# A minibinder against a DUF2184 domain-containing protein

The starting design was a 75-residue minibinder, modelled with a strand and a helix lying against its target, a DUF2184 domain-containing protein.

Target sequence: MSLLAYVKNGLTAVSKDIAETKYPEIVFPQFVYVDQQTAVGITEKLHYGADEHGSLDDGLITVGTSTLDQVEVGFTPTRSYIVPWAKSVTWTKPELEQGKLLGLALNTAKIMALNKNAQQTLQKVAFLGHAKDSRLTGLLNNKSVEVYAIKGAAQNTKVQAMDFDKAVAFFKEIFLKGMEKTKRIEAPNTFAIDSLDLAHLALVQRANTDTTALEFLTKHLSAAAGRQVAIKALPSNYGTRVTDGKTRAMVYVNSKEHVIFDVPMSPTVLDAQPKGLLAFESGLRMAFGGVTFMEPDSALYVDY

Starting binder: MSKEKKKILIKLHFRGYPDRNVTLPADLTEEQLEEVRKLATEFMKKVVEEGIKKLSDEEFKKLFEEFKRKVEEVL

Computed backbone of the complex, before any changes:
């Protein structure tokens, strides 16, 4: 068996391992549909949207010729972009010869580290967008999503400082605003909030009961929505990294019809090839875009 | 590895219908891209302005295939 065959066999094995590996801290697939249907070679997507009632704007198209002229000129699609990502690793020929002689499997620790890095990259993009490419936005920083300021009793209050009644009022106001934005056609089904805020909701209790705000809200908002409403913890400090001095919560409809994350090529092991006289090279590549809201009125940010 | 030509995907989203896609070469002239945008706008207007009544899945598909055919004529 040649050194090239030895490396290729090891890379086939690691490709399977990568497909089966899950990392507990990587949670983005729970927050957004990961769209892998975009064909290889697509570098740009143009998104046009309308609701099922045939309205692009609130009655505007059917009124006056000047309105139609503005609509025709203003039908600019939302653009999204797909970018490549690749990183390489090398093995020296002496290193490979020793491993082959001893009957050892290819040392794939370097590729597994790249896979973790790739998943961490995808998670950051899914929530916060791409650090170096502002065209790729995430769930928490999309410019099409409205930012709503709380007006009721929980105004100007951090969730971690709320008692049971304020927490209920806060989330009820957000939920009702979310329903209003869809003209009551569709209720939100997901809240994404800071992890410490979620922990607080799980611990604050209704007076003289052991009912937590989290249990109460999950039950009653689900009943009001007529479907399961989930309150989920954002990873790390992502809820505080988008705003200056405030925390951002998000309420939305988590479905592939409303919001998607483009990953046309998941992390894929590269073919092995010689690198100069004394080494072989492989690596990992993927292709991804940002998060696109096809129905941005079904999502809402709240900065508090 | 073969080098693939860059492409643009047009995605049309209508609530209540499956998304519809058209793939274009990325090397279109600005004139060709603008014409495709006008065709997409006309298609969407037709669905919105004339089709206040709910279209059947077959009627919607026929309109979309005509849009696709017109786009191919621009290319």
């Amino acid at each position: 068996m040649s050194l090239l065959a030895y490396v290729k066999n090891g890379l086939t094995a690691v490709s399977k391992d990568i497909a089966e590996t899950k990392y507990p801290e990587i949670v983005f697939p729970q927050f957004v549909y990961v769209d892998q249907q975009t064909a290889v070679g697509i570098t740009e997507k143009l998104h046009y949207g309308a609701d099922e009632h045939g309205s692009l704007d609130d009655g505007l198209i059917t009124v006056g010729t000047s309105t139609l002229d503005q609509v025709e000129v203003g039908f600019t699609p939302t653009r999204s972009y797909i970018v490549p990502w690749a990183k390489s690793v090398t093995w020296t020929k002496p290193e490979l010869e020793q491993g082959k002689l001893l009957g050892l499997a290819l040392n794939t620790a370097k590729i597994m580290a790249l896979n973790k890095n790739a998943q961490q990259t995808l998670q950051k993009v899914a929530f916060l967008g791409h650090a170096k490419d502002s065209r790729l936005t995430g769930l928490l920083n999309n410019k099409s999503v409205e930012v709503y300021a709380i007006k009721g009793a929980a105004q100007n209050t951090k969730v971690q400082a709320m008692d049971f009644d304020k927490a209920v009022a806060f989330f009820k106001e957000i939920f009702l605003k979310g329903m209003e934005k869809t003209k009551r056609i569709e209720a939100p089904n997901t809240f994404a909030i800071d992890s410490l805020d979620l922990a607080h909701l799980a611990l604050v209790q209704r007076a003289n009961t052991d009912t937590t705000a989290l249990e109460f809200l999950t039950k009653h908002l689900s009943a009001a929505a007529g479907r399961q409403v989930a309150i989920k913890a954002l990873p790390s400090n992502y809820g505080t990294r988008v705003t200056d001095g405030k925390t951002r919560a998000m309420v939305y409809v988590n479905s592939k019809e409303h919001v998607i994350f483009d990953v046309p090529m998941s992390p894929t092991v590269l073919d092995a090839q010689p690198k100069g006289l004394l080494a072989f090279e492989s690596g990992l590549r993927m292709a991804f875009g940002g998060v696109t809201f096809m129905e941005p009125d079904s999502a809402l940010y709240v900065d508090y | 590895m073969s080098k693939e030509k860059k492409k643009i995907l047009i995605k049309l989203h209508f609530r209540g219908y499956p998304d519809r896609n058209v793939t274009l070469p990325a090397d279109l002239t600005e004139e060709q891209l603008e014409e495709v945008r006008k065709l997409a706008t006309e298609f969407m207007k037709k669905v919105v302005e004339e089709g206040i009544k709910k279209l059947s899945d077959e009627e919607f598909k026929k309109l979309f295939e005509e849009f696709k055919r017109k786009v191919e004529e621009v290319l």

The binder's strand, from Lys7 to Phe14, paired through backbone hydrogen bonds with the target segment from Gly41 to Ala50. Just beyond it, binder Arg15 reached an acidic patch. The binder's helix rested on a surface that included target Tyr48, Glu72 and Phe75.

All structures, and all judgements of stronger, weaker or unchanged binding, were computed rather than measured. Each candidate was made from the template, meaning the best design up to that point.

## 1. R15N

By the model's reckoning, the R15N variant was a weaker binder than the template. Binder Arg15 had lain against target Asp51 and Glu52 and formed a salt bridge with target Glu295. The variant could not be placed reliably, but a short, neutral asparagine plausibly lacked the reach and charge to suit this acidic patch.

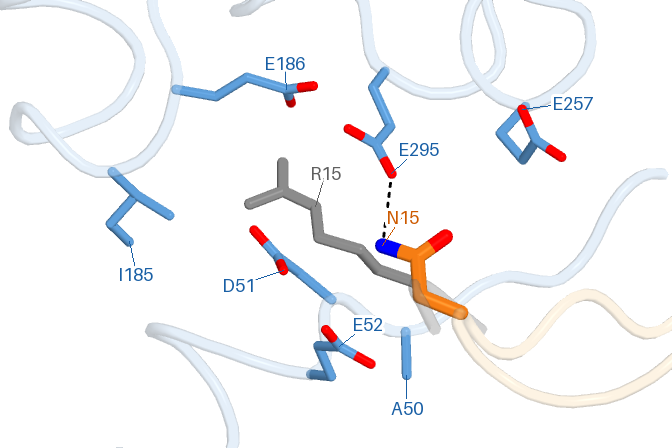
R15N, with the old side chain in gray, the new one in orange, and target residues including Asp51, Glu52 and Glu295 in blue. Dashes in these pictures mark polar contacts in a single prediction; only those that persist from model to model count as bonds in the text.

## 2. K45L

When K45L was introduced into the template, predicted binding was weakened. Lys45, on the binder's helix, had touched target Phe75 and made a salt bridge with target Glu72. Leucine cannot pair with a carboxylate, which may have mattered in this template, although no dependable structure emerged to confirm it.

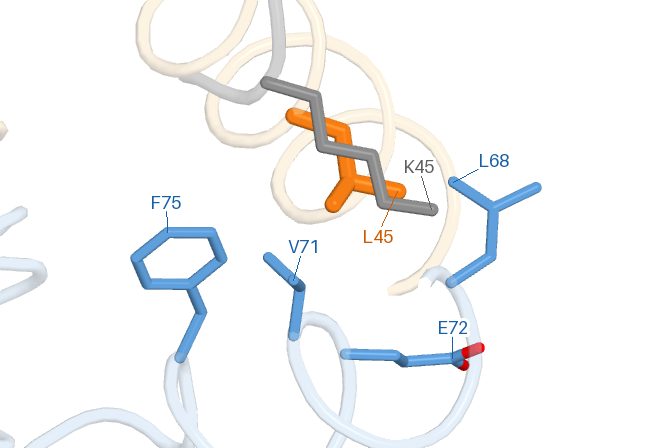
K45L near target Leu68, Val71, Glu72 and Phe75.

## 3. E4L

For the E4L variant, the computed strength of binding persisted. Glu4, in a binder loop, had only grazed target Val40, and leucine found no lasting partner. The position apparently contributed little to the interface, and the substitution was not kept.

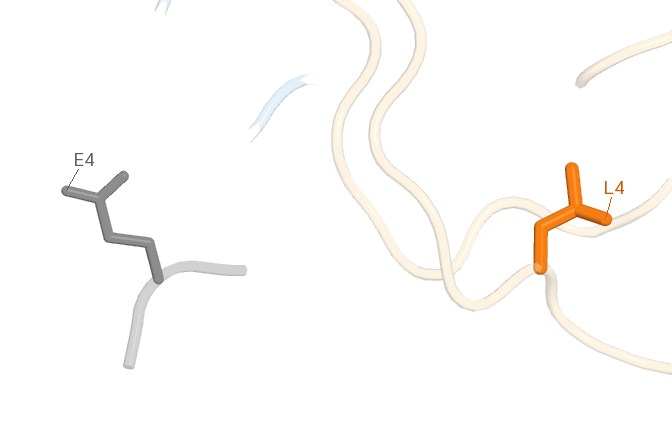
E4L, with the old binder laid onto the new pose and no target residue near enough to draw.

## 4. T41S

Relative to the template, T41S was predicted to bind far better. Thr41, on the binder's helix, had rested against target Glu72 and Phe75. Serine gave up the Glu72 contact, stayed against Phe75 and added a hydrogen bond to that residue's backbone. Removing threonine's methyl group may have let the hydroxyl approach more favorably.

Elsewhere, binder Lys11 gained contact with target His47, and binder Arg37 came close to the similarly charged target Arg79. This candidate became the template.

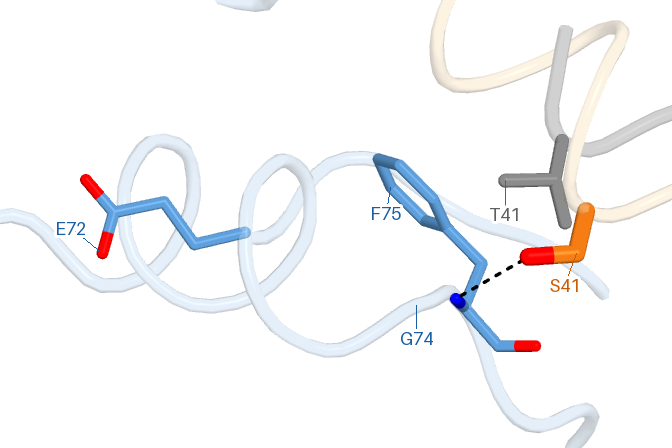
T41S beside target Glu72, Gly74 and Phe75.

## 5. K54I

In silico, K54I sharply lowered affinity for the target. Lys54, in a binder loop, had made no persistent target contact, and the variant had no trustworthy placement. The contacts did not explain this result.

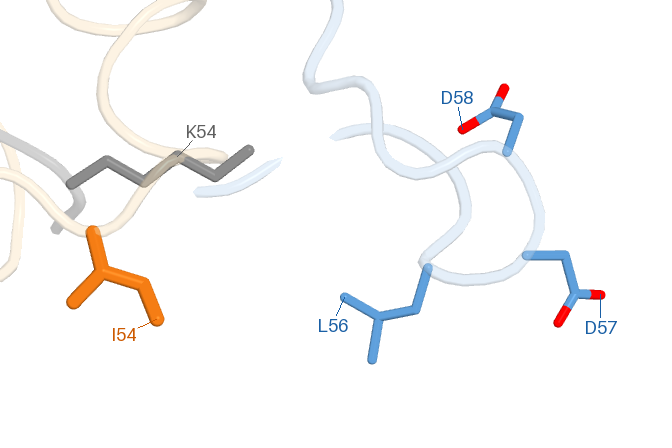
K54I with target Leu56, Asp57 and Asp58.

## 6. K11E

Modelled binding under K11E was impaired. Lys11, on the binder's strand, had touched target His47 and sat near the positive target Lys45. Glutamate preserved the backbone pairing, formed a salt bridge with that lysine and hydrogen-bonded to that histidine.

However, it also lay near the negative target Asp35. Meanwhile, binder Ile10 lost contact with target Leu46, and binder His13 lost its hold on target Glu295. These costs seemingly outweighed the new salt bridge.

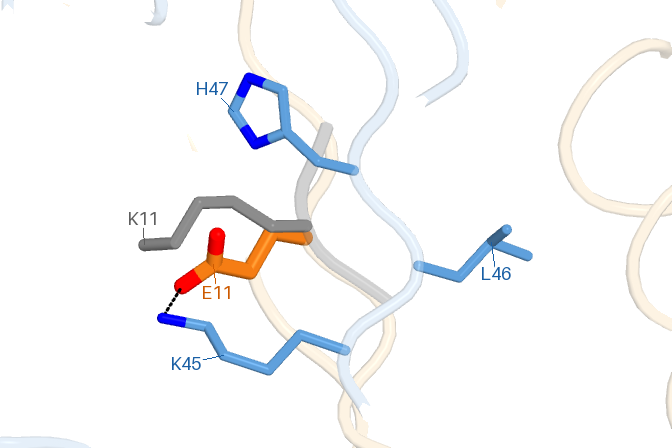
K11E opposite target Lys45, Leu46 and His47.

## 7. H13S

By the model's reckoning, the H13S variant was a much weaker binder than the template. His13, on the binder's strand, had leaned on target Met294 and Glu295 and hydrogen-bonded to the latter. Serine retained the backbone bonds to target Tyr48 and Ala50, but its side chain engaged target His47 instead. Binder Arg15 also lost its packing against target Glu295 and a salt bridge with target Glu186. Serine was probably too small to span the gap that histidine had filled.

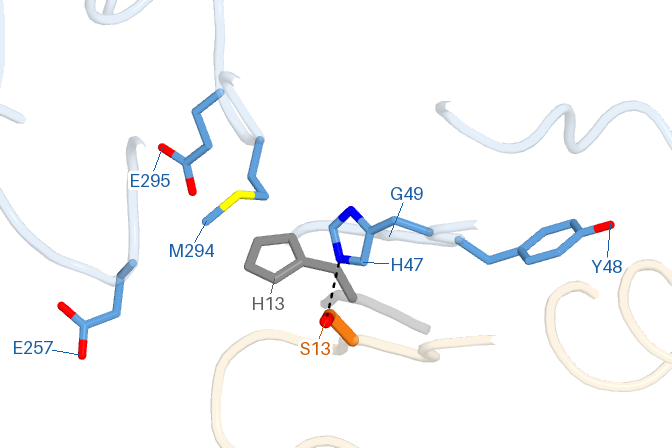
H13S among target His47, Tyr48, Met294 and Glu295.

## 8. E49W

When E49W was introduced into the template, computed binding was weakened. Glu49, on the binder's helix, had scarcely reached target Val71. Tryptophan settled against target Leu68, while binder Arg15 lost its salt bridge with target Glu186. These changes offered no clear cause, but the added hydrophobic contact evidently brought no net benefit.

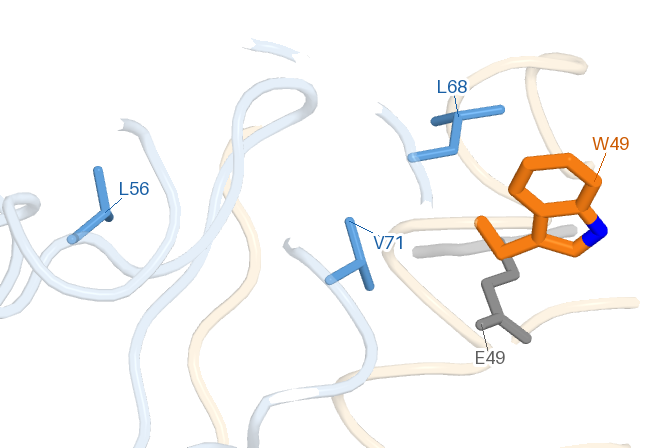
E49W near target Leu56, Leu68 and Val71.

## 9. F14P

For the F14P variant, the predicted strength of binding shrank. Phe14, at the end of the binder's strand, had covered target Ala50, whereas proline made no stable contact. Neighboring binder His13 shifted to target His47, losing its backbone bond to target Ala50, its contact with target Met294 and its hydrogen bond to target Glu295. Proline restricts the backbone and lacks an amide hydrogen, so it likely distorted the strand's end.

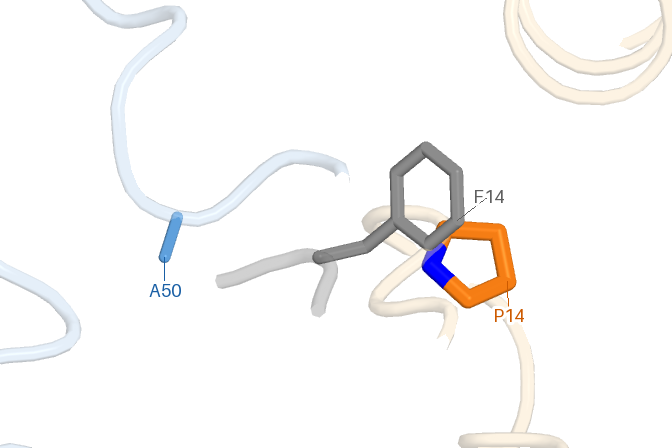
F14P next to target Ala50.

## 10. L9I

Relative to the template, L9I was expected to bind far worse. Leu9, on the binder's strand, had nestled against target Ile42 and Lys45 while its backbone paired with target Glu44 and Leu46. No convincing complex was obtained with isoleucine. The side chains are the same size, but isoleucine branches closer to the backbone, suggesting that shape mattered here beyond simple hydrophobicity.

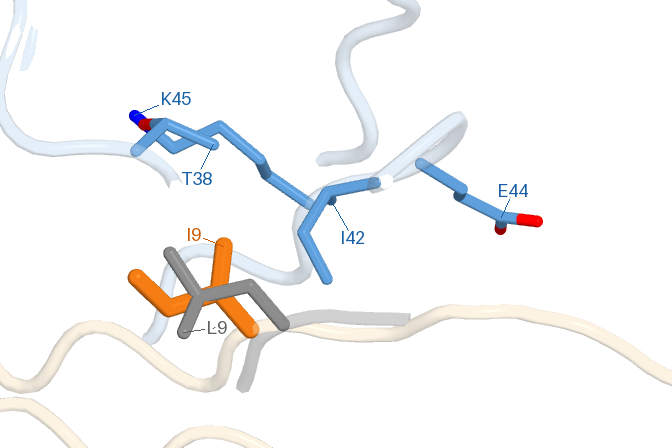
L9I with target Thr38, Ile42, Glu44 and Lys45.

## 11. H13Y

In silico, H13Y left affinity essentially unaltered. Like binder His13, tyrosine paired with the backbone of target Tyr48 and Ala50 and touched target Met294. In a shifted pose, it traded the target Glu295 contacts for a hydrogen bond to the Met294 backbone and packing along target His47, Tyr48 and Gly49.

Taken with H13S, this suggested that the site favored a ring able to reach target Met294, with some freedom in hydrogen-bond partner. The template kept histidine.

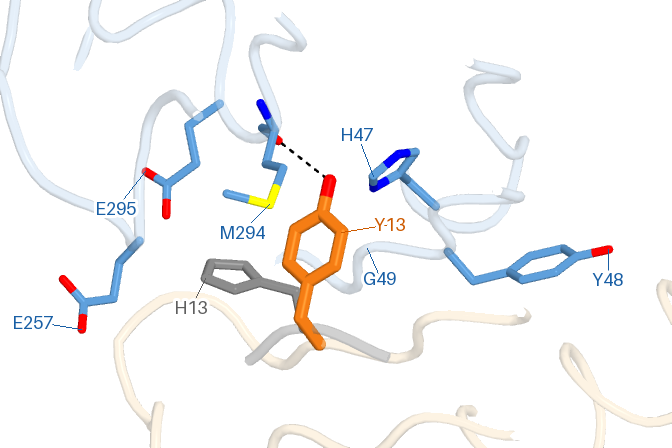
H13Y among target His47, Tyr48, Gly49, Met294 and Glu295.

## 12. M44I

Predicted binding under M44I was severely impaired. Met44 had extended from the binder's helix onto target Tyr48, Gly49 and Phe75. The variant's position on the target was uncertain. Flexible methionine can adapt to aromatic surfaces, and the shorter, branched isoleucine presumably could not reproduce that fit.

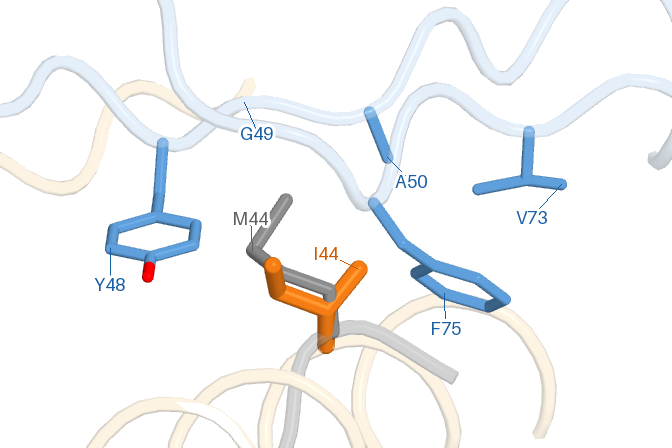
M44I facing target Tyr48, Gly49 and Phe75.

## 13. K45Y

By the model's reckoning, the K45Y variant was about as good a binder as the template. In this template, binder Lys45 only brushed target Val71 and Phe75. Tyrosine lay against Phe75, and binder Met44 gained contact with target Ala50, without an overall advantage. Lysine was retained.

K45L had been tried before T41S, when the lysine still formed a salt bridge with target Glu72. The differing outcomes could therefore have reflected either the side chain or the template.

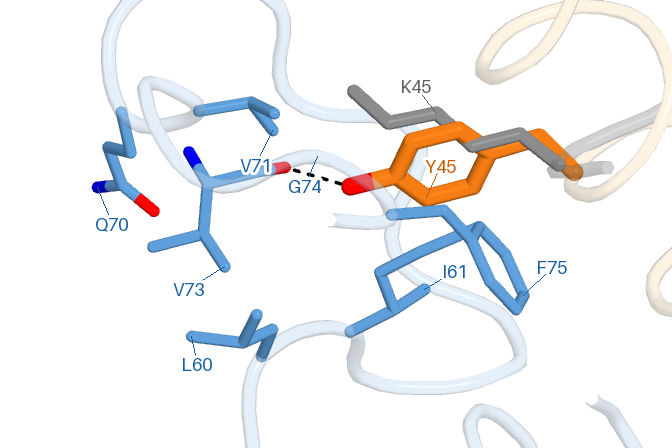
K45Y near target Val71, Gly74 and Phe75.

## 14. F14E

When F14E was introduced into the template, modelled binding was greatly weakened. Binder Phe14 had offered a nonpolar face to target Ala50. The variant yielded no reliable arrangement, but glutamate would have replaced that face with a negative charge near target Asp51. Together with F14P, this pointed to a role for the phenylalanine's hydrophobic bulk.

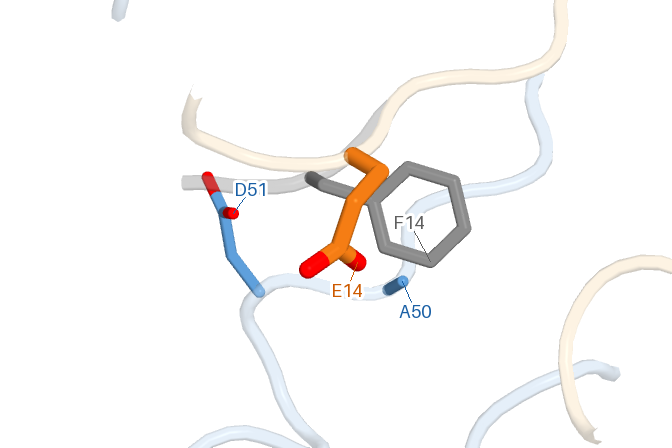
F14E beside target Ala50 and Asp51.

## 15. R37E

For the R37E variant, the computed strength of binding grew. Arg37, on the binder's helix, had sat near the positive target Arg79. Glutamate formed a salt bridge with that arginine and also touched target Leu46, so exchanging repulsion for attraction was the likely benefit.

Elsewhere, binder Lys7 regained a backbone hydrogen bond to target Thr43, and binder Arg15 swapped a salt bridge with target Glu186 for one with target Asp297. The substitution was carried forward.

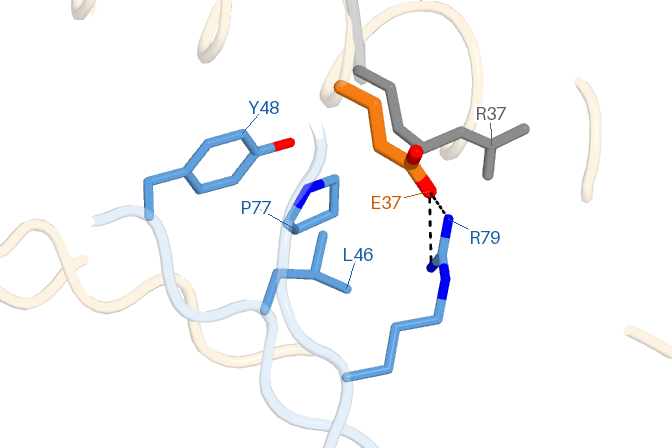
R37E with target Leu46, Tyr48, Pro77 and Arg79.

## The final design and what the target favors

The best design was T41S+R37E, predicted to bind far better than the start, with a confidently modelled interface.

Final binder: MSKEKKKILIKLHFRGYPDRNVTLPADLTEEQLEEVEKLASEFMKKVVEEGIKKLSDEEFKKLFEEFKRKVEEVL

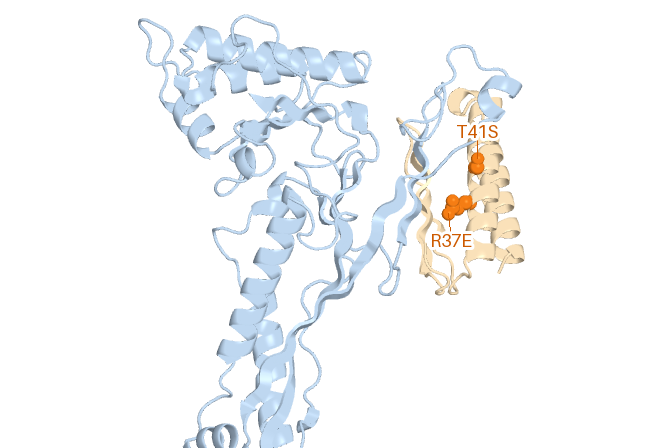
The final complex, with the target pale blue, the binder pale orange and the T41S+R37E side chains as orange spheres.

The predictions favored a binder strand paired with the target's backbone through to Ala50. Along that binder strand, they preferred leucine at position 9, lysine over glutamate at 11, histidine or tyrosine at 13 and phenylalanine at 14, followed by arginine at 15 facing the acidic patch around target Glu295.

On the binder's helix, they favored glutamate at 37 opposite target Arg79, serine's small hydroxyl at 41 for the backbone of target Phe75, and flexible methionine at 44 against target Tyr48 and Phe75. With binder Ser41 present, position 45 accepted lysine or tyrosine.

The predictions argued against branching near the backbone at binder positions 9 and 44, short side chains at 13 and 15, and proline or negative charge at 14. They also disfavored replacing charged binder residues with leucine at 45 (tried in the starting design), tryptophan at 49 or isoleucine at 54.